The starting design was an antibody Fv set against a translation elongation factor EFTu-like domain-containing protein, with both variable domains in contact.

Starting design: VH: QVQLVQSGAEVKKPGSSVKVSCKASGYSALDFPISWVRQAPGQGLEYLGIIYSALDIKNYNEKFKGRVTITADKSTSTAYMELSSLRSEDTAVYYCARGDYFSSSSPGGLHVWGQGTMVTVSS VL: DVVMTQSPLSLPVTLGQPASISCRSSQSLTDSDGFTDLYWFQQRPGQSPRRLIYEGSNLDSGVPDRFSGSGSGTDFTLKISRVEAEDVGVYYCMQDFQKPSTFGQGTKLEIK

Target: MAKTKEAEKLVGKVTHFFSNIDVAVINLSGSLKEGDEIRIMGGENTDFNQTVDSMQVDHKEVKSAKKGDEVGLKVKEKVREGYNVYKI

Modelled complex:
């Protein structure tokens, strides 16, 4: 079933990416929890979905994160600063 | 004002192991990955590997596969690089490095560097 | 591994004059969104490396604006518009496009 943009909520923006381990850092503007489906998009050609697996906030693995947190998590595709993260 | 402070110089015999520490101090609000890079005397830079300690995610340069182990102790904000089966060609300065919290820098980091640890391997 | 080749390896320059360092990669470092995973570092004598340029052309905070980076694909250049005494050292390019990250051989800049 196709999803519309109106069903997705912007929850953050990518601030860093570490290519040797495929980890993104996301500055959250909404809540996020383990198991959520997210869509990451930016540039002309980056648009993909993934499930939130492990997250890190403030040196600790967490199951949930809130607005204002900077979250480290592994992503399945390369991302760049400024790319948007939506919760589906 | 993140600083990376490394352990002191070491002299080792061939066949032994060395473990270099890298402690983050001054600022620790966000856990960034720690990378390890070495430089043999008069030579260039060589990437060894990386750890993201909060999630225990690691990657090693395959050139050193089986000889390098990178670990971290989250409670002390310290990363470690251990190199085993040392050879004379492993004589080098070993650096740790990481990203910077205050710049909109690209992935991969290598913005804040430790002072380096000289490891000399000689008989 | 991606091979990074720098030229020249030794660069004597007169104070106040421009300097230019070339870096060539064995494959393109530009992704499908047009981002280039090329970085420049400076290592002054006796010091740790210092990052100057990220993503091909972006100057890190605190780096003098006489430094600039350019290029895309496989050919990259670091320029110093007017060399100062503090610029003496070895300069490295690095790619972060494909694991593992790899460096050029270095270019030693000296004042003649």
């Amino acid at each position: 079933m196709a999803k519309t943009k109106e069903a997705e909520k912007l929850v953050g923006k990518v601030t860093h990416f570490f290519s040797n381990i495929d980890v993104a850092v996301i500055n959250l503007s909404g809540s996020l929890k383990e198991g959520d489906e997210i869509r990451i998009m930016g540039g002309e050609n980056t648009d993909f979905n993934q499930t939130v697996d492990s997250m890190q906030v403030d040196h600790k693995e967490v199951k949930s994160a809130k607005k204002g947190d900077e979250v480290g998590l592994k992503v399945k595709e390369k991302v760049r600063e400024g790319y948007n993260v939506y919760k589906i | 004002q993140v600083q990376l402070v490394q352990s002191g110089a070491e002299v080792k015999k061939p066949g032994s192991s060395v473990k270099v520490s890298c402690k983050a101090s001054g600022y620790s609000a966000l856990d960034f990955p720690i990378s390890w890079v070495r430089q043999a005397p008069g030579q260039g830079l060589e990437y060894l590997g990386i750890i993201y300690s909060a999630l225990d995610i690691k990657n090693y340069n395959e050139k050193f596969k089986g000889r390098v182990t990178i670990t971290a102790d989250k409670s002390t904000s310290t990363a470690y690089m251990e190199l085993s089966s040392l050879r004379s060609e492993d004589t080098a300065v070993y650096y740790c490095a990481r990203g910077d919290y205050f710049s909109s820098s690209s992935p991969g980091g290598l913005h804040v560097w430790g002072q380096g640890t000289m490891v000399t391997v000689s008989s | 591994d991606v091979v990074m080749t720098q030229s020249p390896l030794s660069l004597p320059v007169t104070l106040g004059q421009p300097a230019s360092i070339s870096c060539r990669s064995s494959q393109s470092l530009t992704d499908s969104d047009g981002f280039t995973d090329l970085y420049w570092f400076q290592q002054r004598p006796g010091q740790s490396p210092r990052r100057l340029i990220y993503e091909g052309s972006n100057l890190d905070s605190g780096v003098p604006d006489r430094f600039s980076g350019s290029g895309s694909g496989t050919d990259f250049t670091l320029k110093i518009s007017r060399v100062e005494a503090e610029d003496v050292g070895v300069y490295y390019c690095m790619q972060d496009f494909q694991k593992p990250s790899t460096f050029g051989q270095g270019t030693k800049l000296e004042i003649k």

Every structure here, and every gain, loss or tie, was computed rather than measured. Numbering is sequential along each chain; binder residues carry VH or VL, and unprefixed residues are the target's.

VH covered the hydrophobic F18, I21 and V23 and reached Q56 and H59. VL supplied polar contacts, with aspartates facing K78, R80 and the stretch from G43 to T46. Both chains held N20.

The first mutant changed VH D to F at position 31, F to Y at position 32 and G to E at position 99. The aspartate had touched H59, the phenylalanine H16 and F18, and the glycine nothing steadily. It ranked higher and became the current lead. VH F31 lay against H59 and VH Y32 against F18, while VH E99 hydrogen-bonded to H16 and touched F18. That added reach may have helped, though no edit was tested alone.

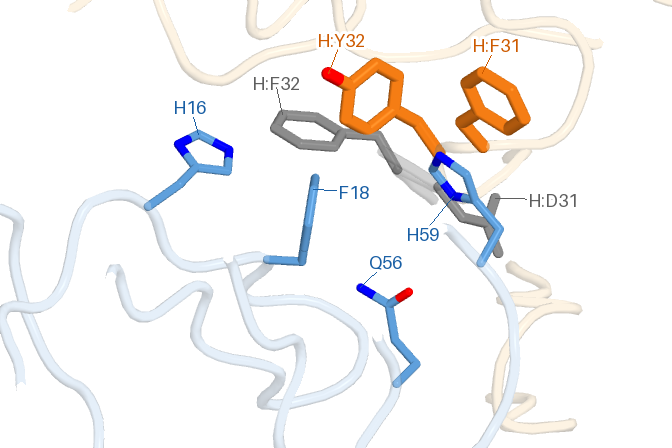
VH D to F at position 31 and F to Y at position 32, with old side chains gray, new ones orange, and target H16, F18, Q56 and H59 blue. These views use one predicted model apiece and draw its polar contacts as dashes; the text counts only contacts that most of the models share.

Next came VH Y to T at position 52 and A to L at position 54. The tyrosine had covered I21 and V23 and hydrogen-bonded to Q56; the alanine had touched Q56 and H59. Computed binding fell sharply. The leucine kept alanine's partners, but threonine reached only I21, suggesting it was too small for this patch.

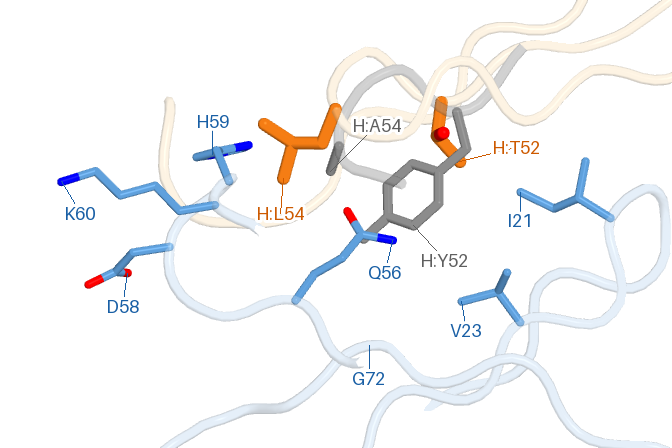
VH Y to T at position 52 and A to L at position 54, near I21, V23, Q56 and H59.

Another mutant combined VH I to L at position 50, VH I to Y at position 57 and VL F to E at position 35. The isoleucines had flanked I21, also touching N20 and K74 respectively, and the phenylalanine had rested on R80. It ranked far lower. No reliable pose emerged, so contacts could not explain why.

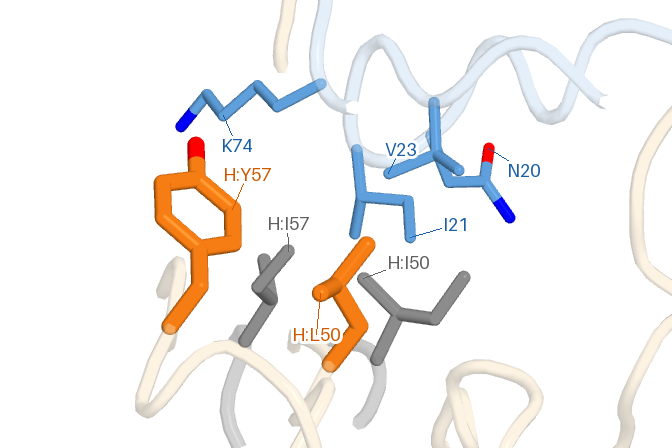
VH I to L at position 50 and I to Y at position 57, with N20, I21 and K74.

VH A to H at position 54 accompanied VH G to Q at position 108. The alanine had sat against Q56 and H59, while the glycine had grazed H16. The predicted loss was large. The new residues hydrogen-bonded to Q56 and F17 respectively, but VH Y52 lost its hold on Q56, perhaps through crowding.

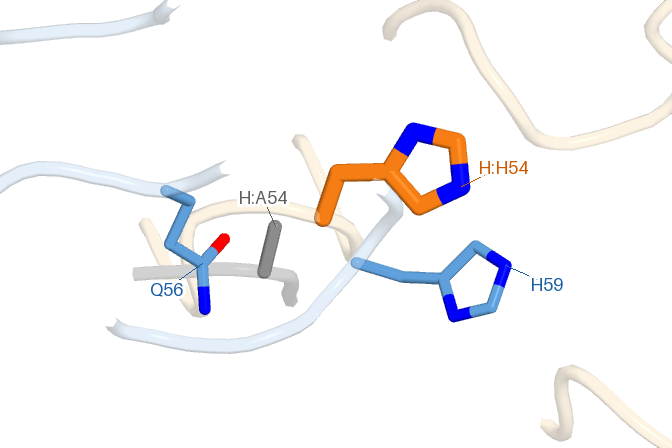
VH A to H at position 54, beside Q56 and H59.

Then came VH P to A at position 33 and VL F to Y at position 35. The proline had touched F18 and I21, the phenylalanine R80. The modelled interface improved, and both edits entered the current lead. The alanine kept F18, VH Y52 now reached it too, and VL Y35 spanned R80 and Y83. The smaller residue may have let nearby rings settle.

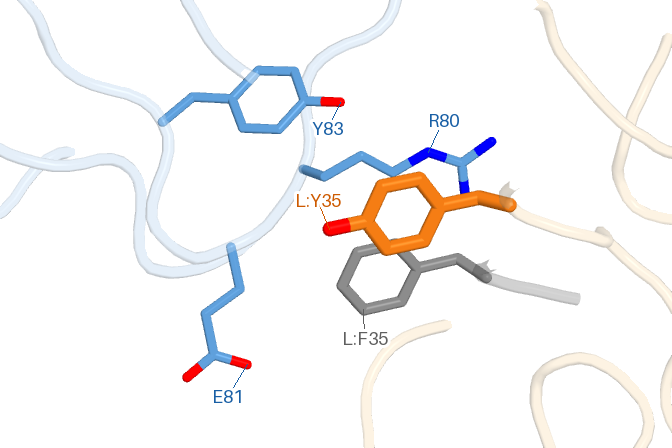
VL F to Y at position 35, beside R80 and Y83.

The following mutant restored starting residues: VH F to D at position 31, VH E to G at position 99 and VL Y to F at position 35. The phenylalanine's backbone had bonded to H59, the glutamate had engaged H16 and F18, and the tyrosine had touched R80 and Y83. Computed binding dropped steeply. VL F35 kept both partners, whereas the aspartate only brushed H59 and the glycine made no steady contact, pointing tentatively to the VH edits.

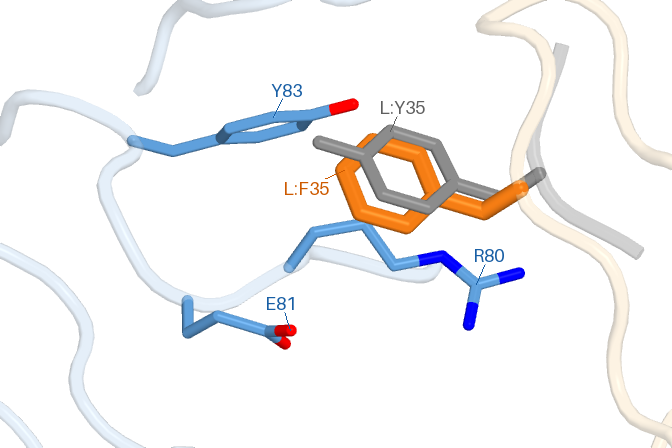
VL Y to F at position 35, beside R80 and Y83.

VH K to V at position 58 was paired with VL K to R at position 99. The first lysine had skimmed I21; the second had touched N20 and formed a salt bridge with D22. This mutant ranked lower. Valine had no steady partner, while arginine kept the bridge and added a hydrogen bond to N20's backbone, leaving the loss unexplained.

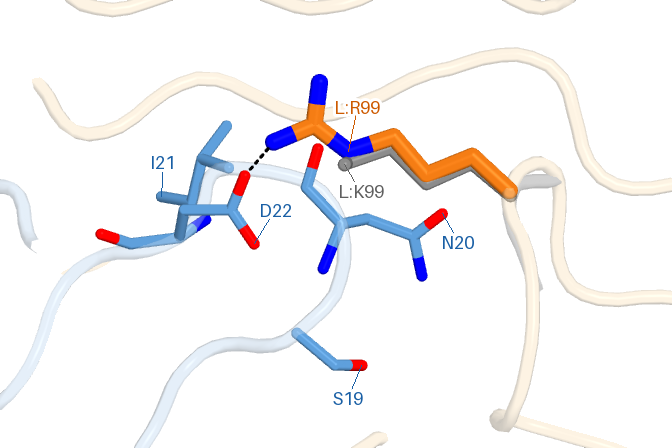
VL K to R at position 99, near N20 and D22.

Next were VH L to V at position 30, where leucine had grazed H59, and Y to F at position 52, where tyrosine had contacted F18, I21, V23 and Q56. The pair was predicted to be harmless, and the current lead stayed. Valine met H59, and phenylalanine kept the packing without the Q56 hydrogen bond. The ring apparently mattered more than its hydroxyl.

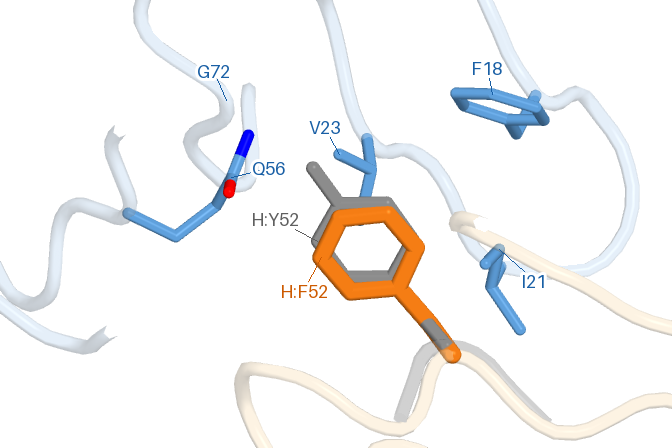
VH Y to F at position 52, among F18, I21, V23 and Q56.

VH I to T at position 50 came with VL S to P at position 101. The isoleucine had touched N20 and I21, and the serine had hydrogen-bonded to N20. A predicted gain made this the current lead. Threonine kept both contacts, proline rested against N20, and VH Y32 bonded to H59. Hydrogen bonds to N20 were lost, so better fit or a stiffer loop may have compensated.

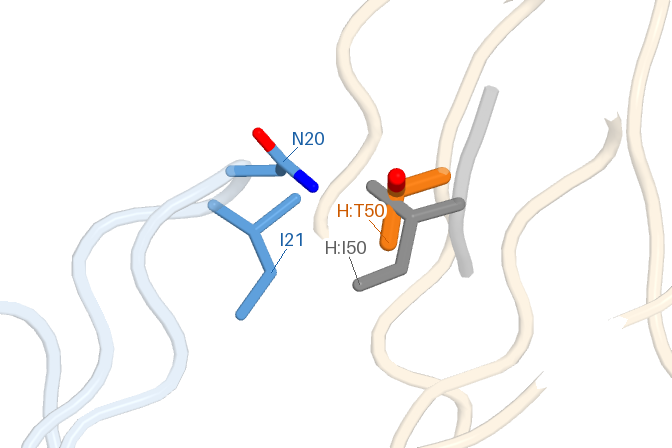
VH I to T at position 50, beside N20 and I21.

In VL, D to T at position 33 joined P to A at position 101. The aspartate had hydrogen-bonded to the backbone of E44 through T46 and the side chains of T46 and Y83; the proline had touched N20. The modelled interface deteriorated greatly. Both replacements made only glancing contact, and losing the aspartate's network was probably costly.

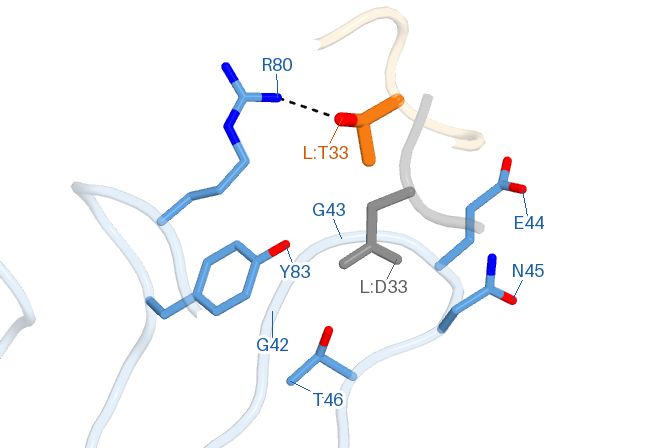
VL D to T at position 33, with G42 through T46 and Y83.

The same aspartate was edited again, VL D to N at position 33, alongside VL F to W at position 97, where phenylalanine had brushed K78. The mutant ranked far lower. Yet asparagine kept most of the hydrogen bonds, and tryptophan lay against K78. The target's backbone amides may prefer a charged acceptor, although the bulkier ring could also have been responsible.

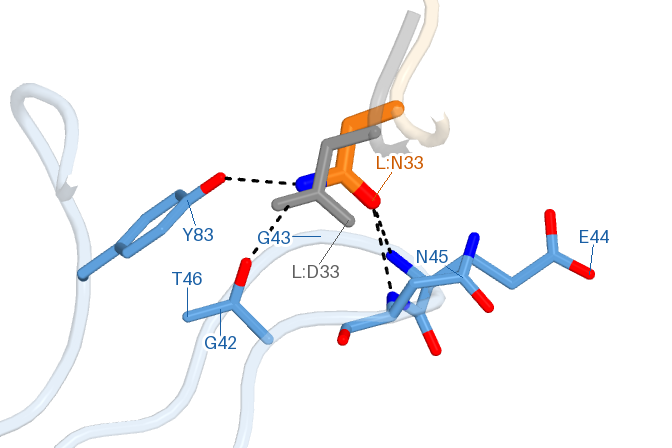
VL D to N at position 33, with G42 through T46 and Y83.

VH F to S at position 31 and VL P to L at position 101 replaced a light touch on H59 and a contact with N20. Computed binding went down. Both contacts persisted, but VH Y32 lost F18 and its hydrogen bond to H59, suggesting an indirect cost in that loop.

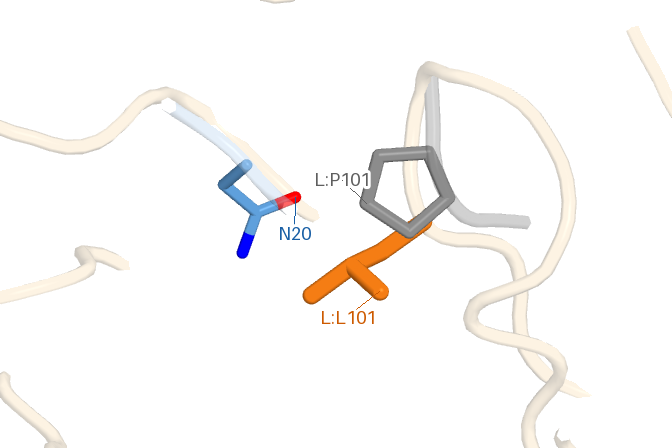
VL P to L at position 101, beside N20.

Then came VH A to N at position 33 and VL D to E at position 37. The alanine had touched F18, and the aspartate had formed salt bridges with K78 and R80. Together the edits were predicted to be very harmful. Those contacts all survived and offered no explanation; a polar amide beside F18 or a strained longer acid were possibilities.

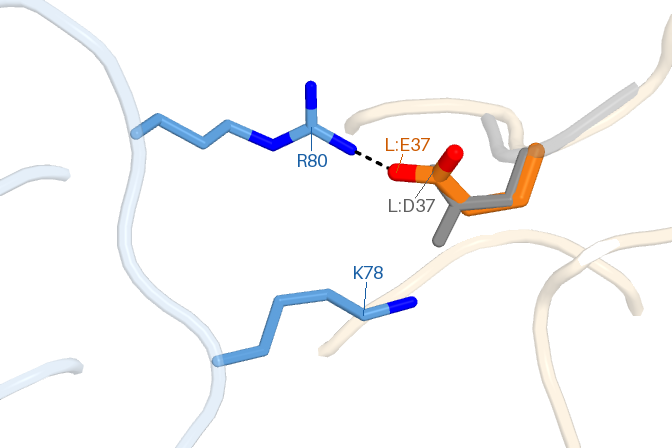
VL D to E at position 37, with K78 and R80.

In VH, L to P at position 30 accompanied G to F at position 109. The leucine had leaned on H59, while the glycine had no steady partner. Computed binding went up, and this became the current lead. Proline touched D58 and H59 and bonded to Q56 through its backbone; VH F109 merely grazed S19 and N20. VH F31 gained F18, V25 and Q56 as VH Y32 left F18 and H59, so a rearranged loop plausibly contributed.

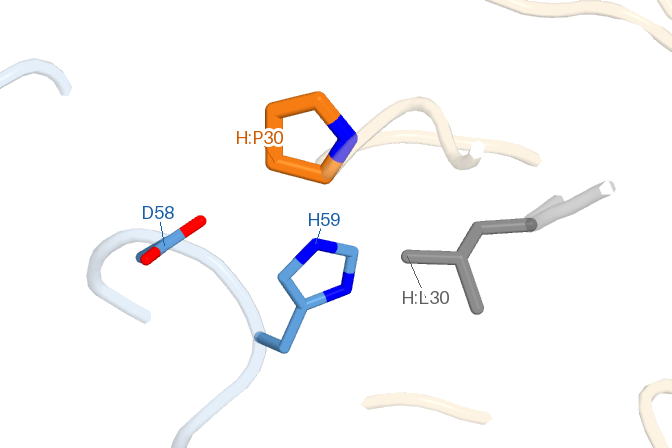
VH L to P at position 30, near D58 and H59, with the old binder laid onto the new pose.

VH Y to A at position 101 was combined with VL S to R at position 32. The tyrosine had hydrogen-bonded to T15 and E70 and covered H16, F18 and V25; the serine had bonded to N45. The ranking hardly moved, and neither edit was kept. Alanine retained only H16 and F18, while arginine added a hydrogen bond to T46 and a salt bridge with E77. Gains and losses may have cancelled.

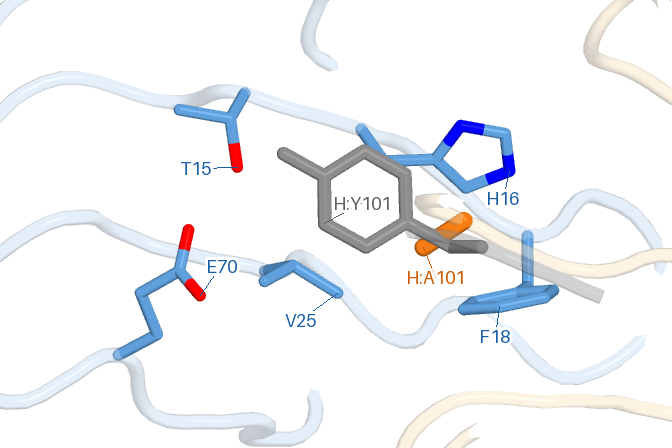
VH Y to A at position 101, with T15, H16, F18, V25 and E70.

The best design therefore carried VH P30, F31, Y32, A33, T50, E99 and F109, with VL Y35 and P101. It ranked far higher than the start, and its interface was confidently predicted.

Final design: VH: QVQLVQSGAEVKKPGSSVKVSCKASGYSAPFYAISWVRQAPGQGLEYLGTIYSALDIKNYNEKFKGRVTITADKSTSTAYMELSSLRSEDTAVYYCAREDYFSSSSPGFLHVWGQGTMVTVSS VL: DVVMTQSPLSLPVTLGQPASISCRSSQSLTDSDGYTDLYWFQQRPGQSPRRLIYEGSNLDSGVPDRFSGSGSGTDFTLKISRVEAEDVGVYYCMQDFQKPPTFGQGTKLEIK

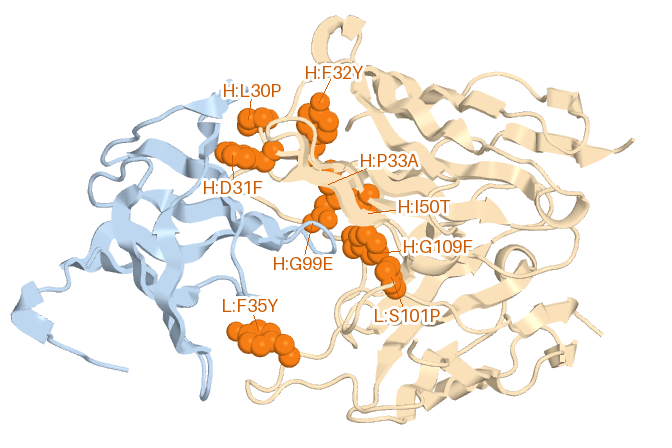
The final complex, with the target pale blue, the binder pale orange and side chains that differ from the start as orange spheres.

What did this target want? Over F18, I21, V23 and V25, the predictions favored aromatic rings at VH positions 31 and 52, with small residues at VH positions 33 and 54. They favored VH E99 reaching H16, VH P30 beside H59, and VH T50 and VL P101 around N20 and I21, though each arrived with other edits.

On the polar side, the predictions favored keeping VL D33 against the backbone around E44, VL D37 between K78 and R80, VL K99 opposite D22, and a ring at VL position 35 over R80. They disfavored combinations that removed the ring at VH position 52, enlarged VH position 54 or replaced either of those aspartates, even with a close chemical relative.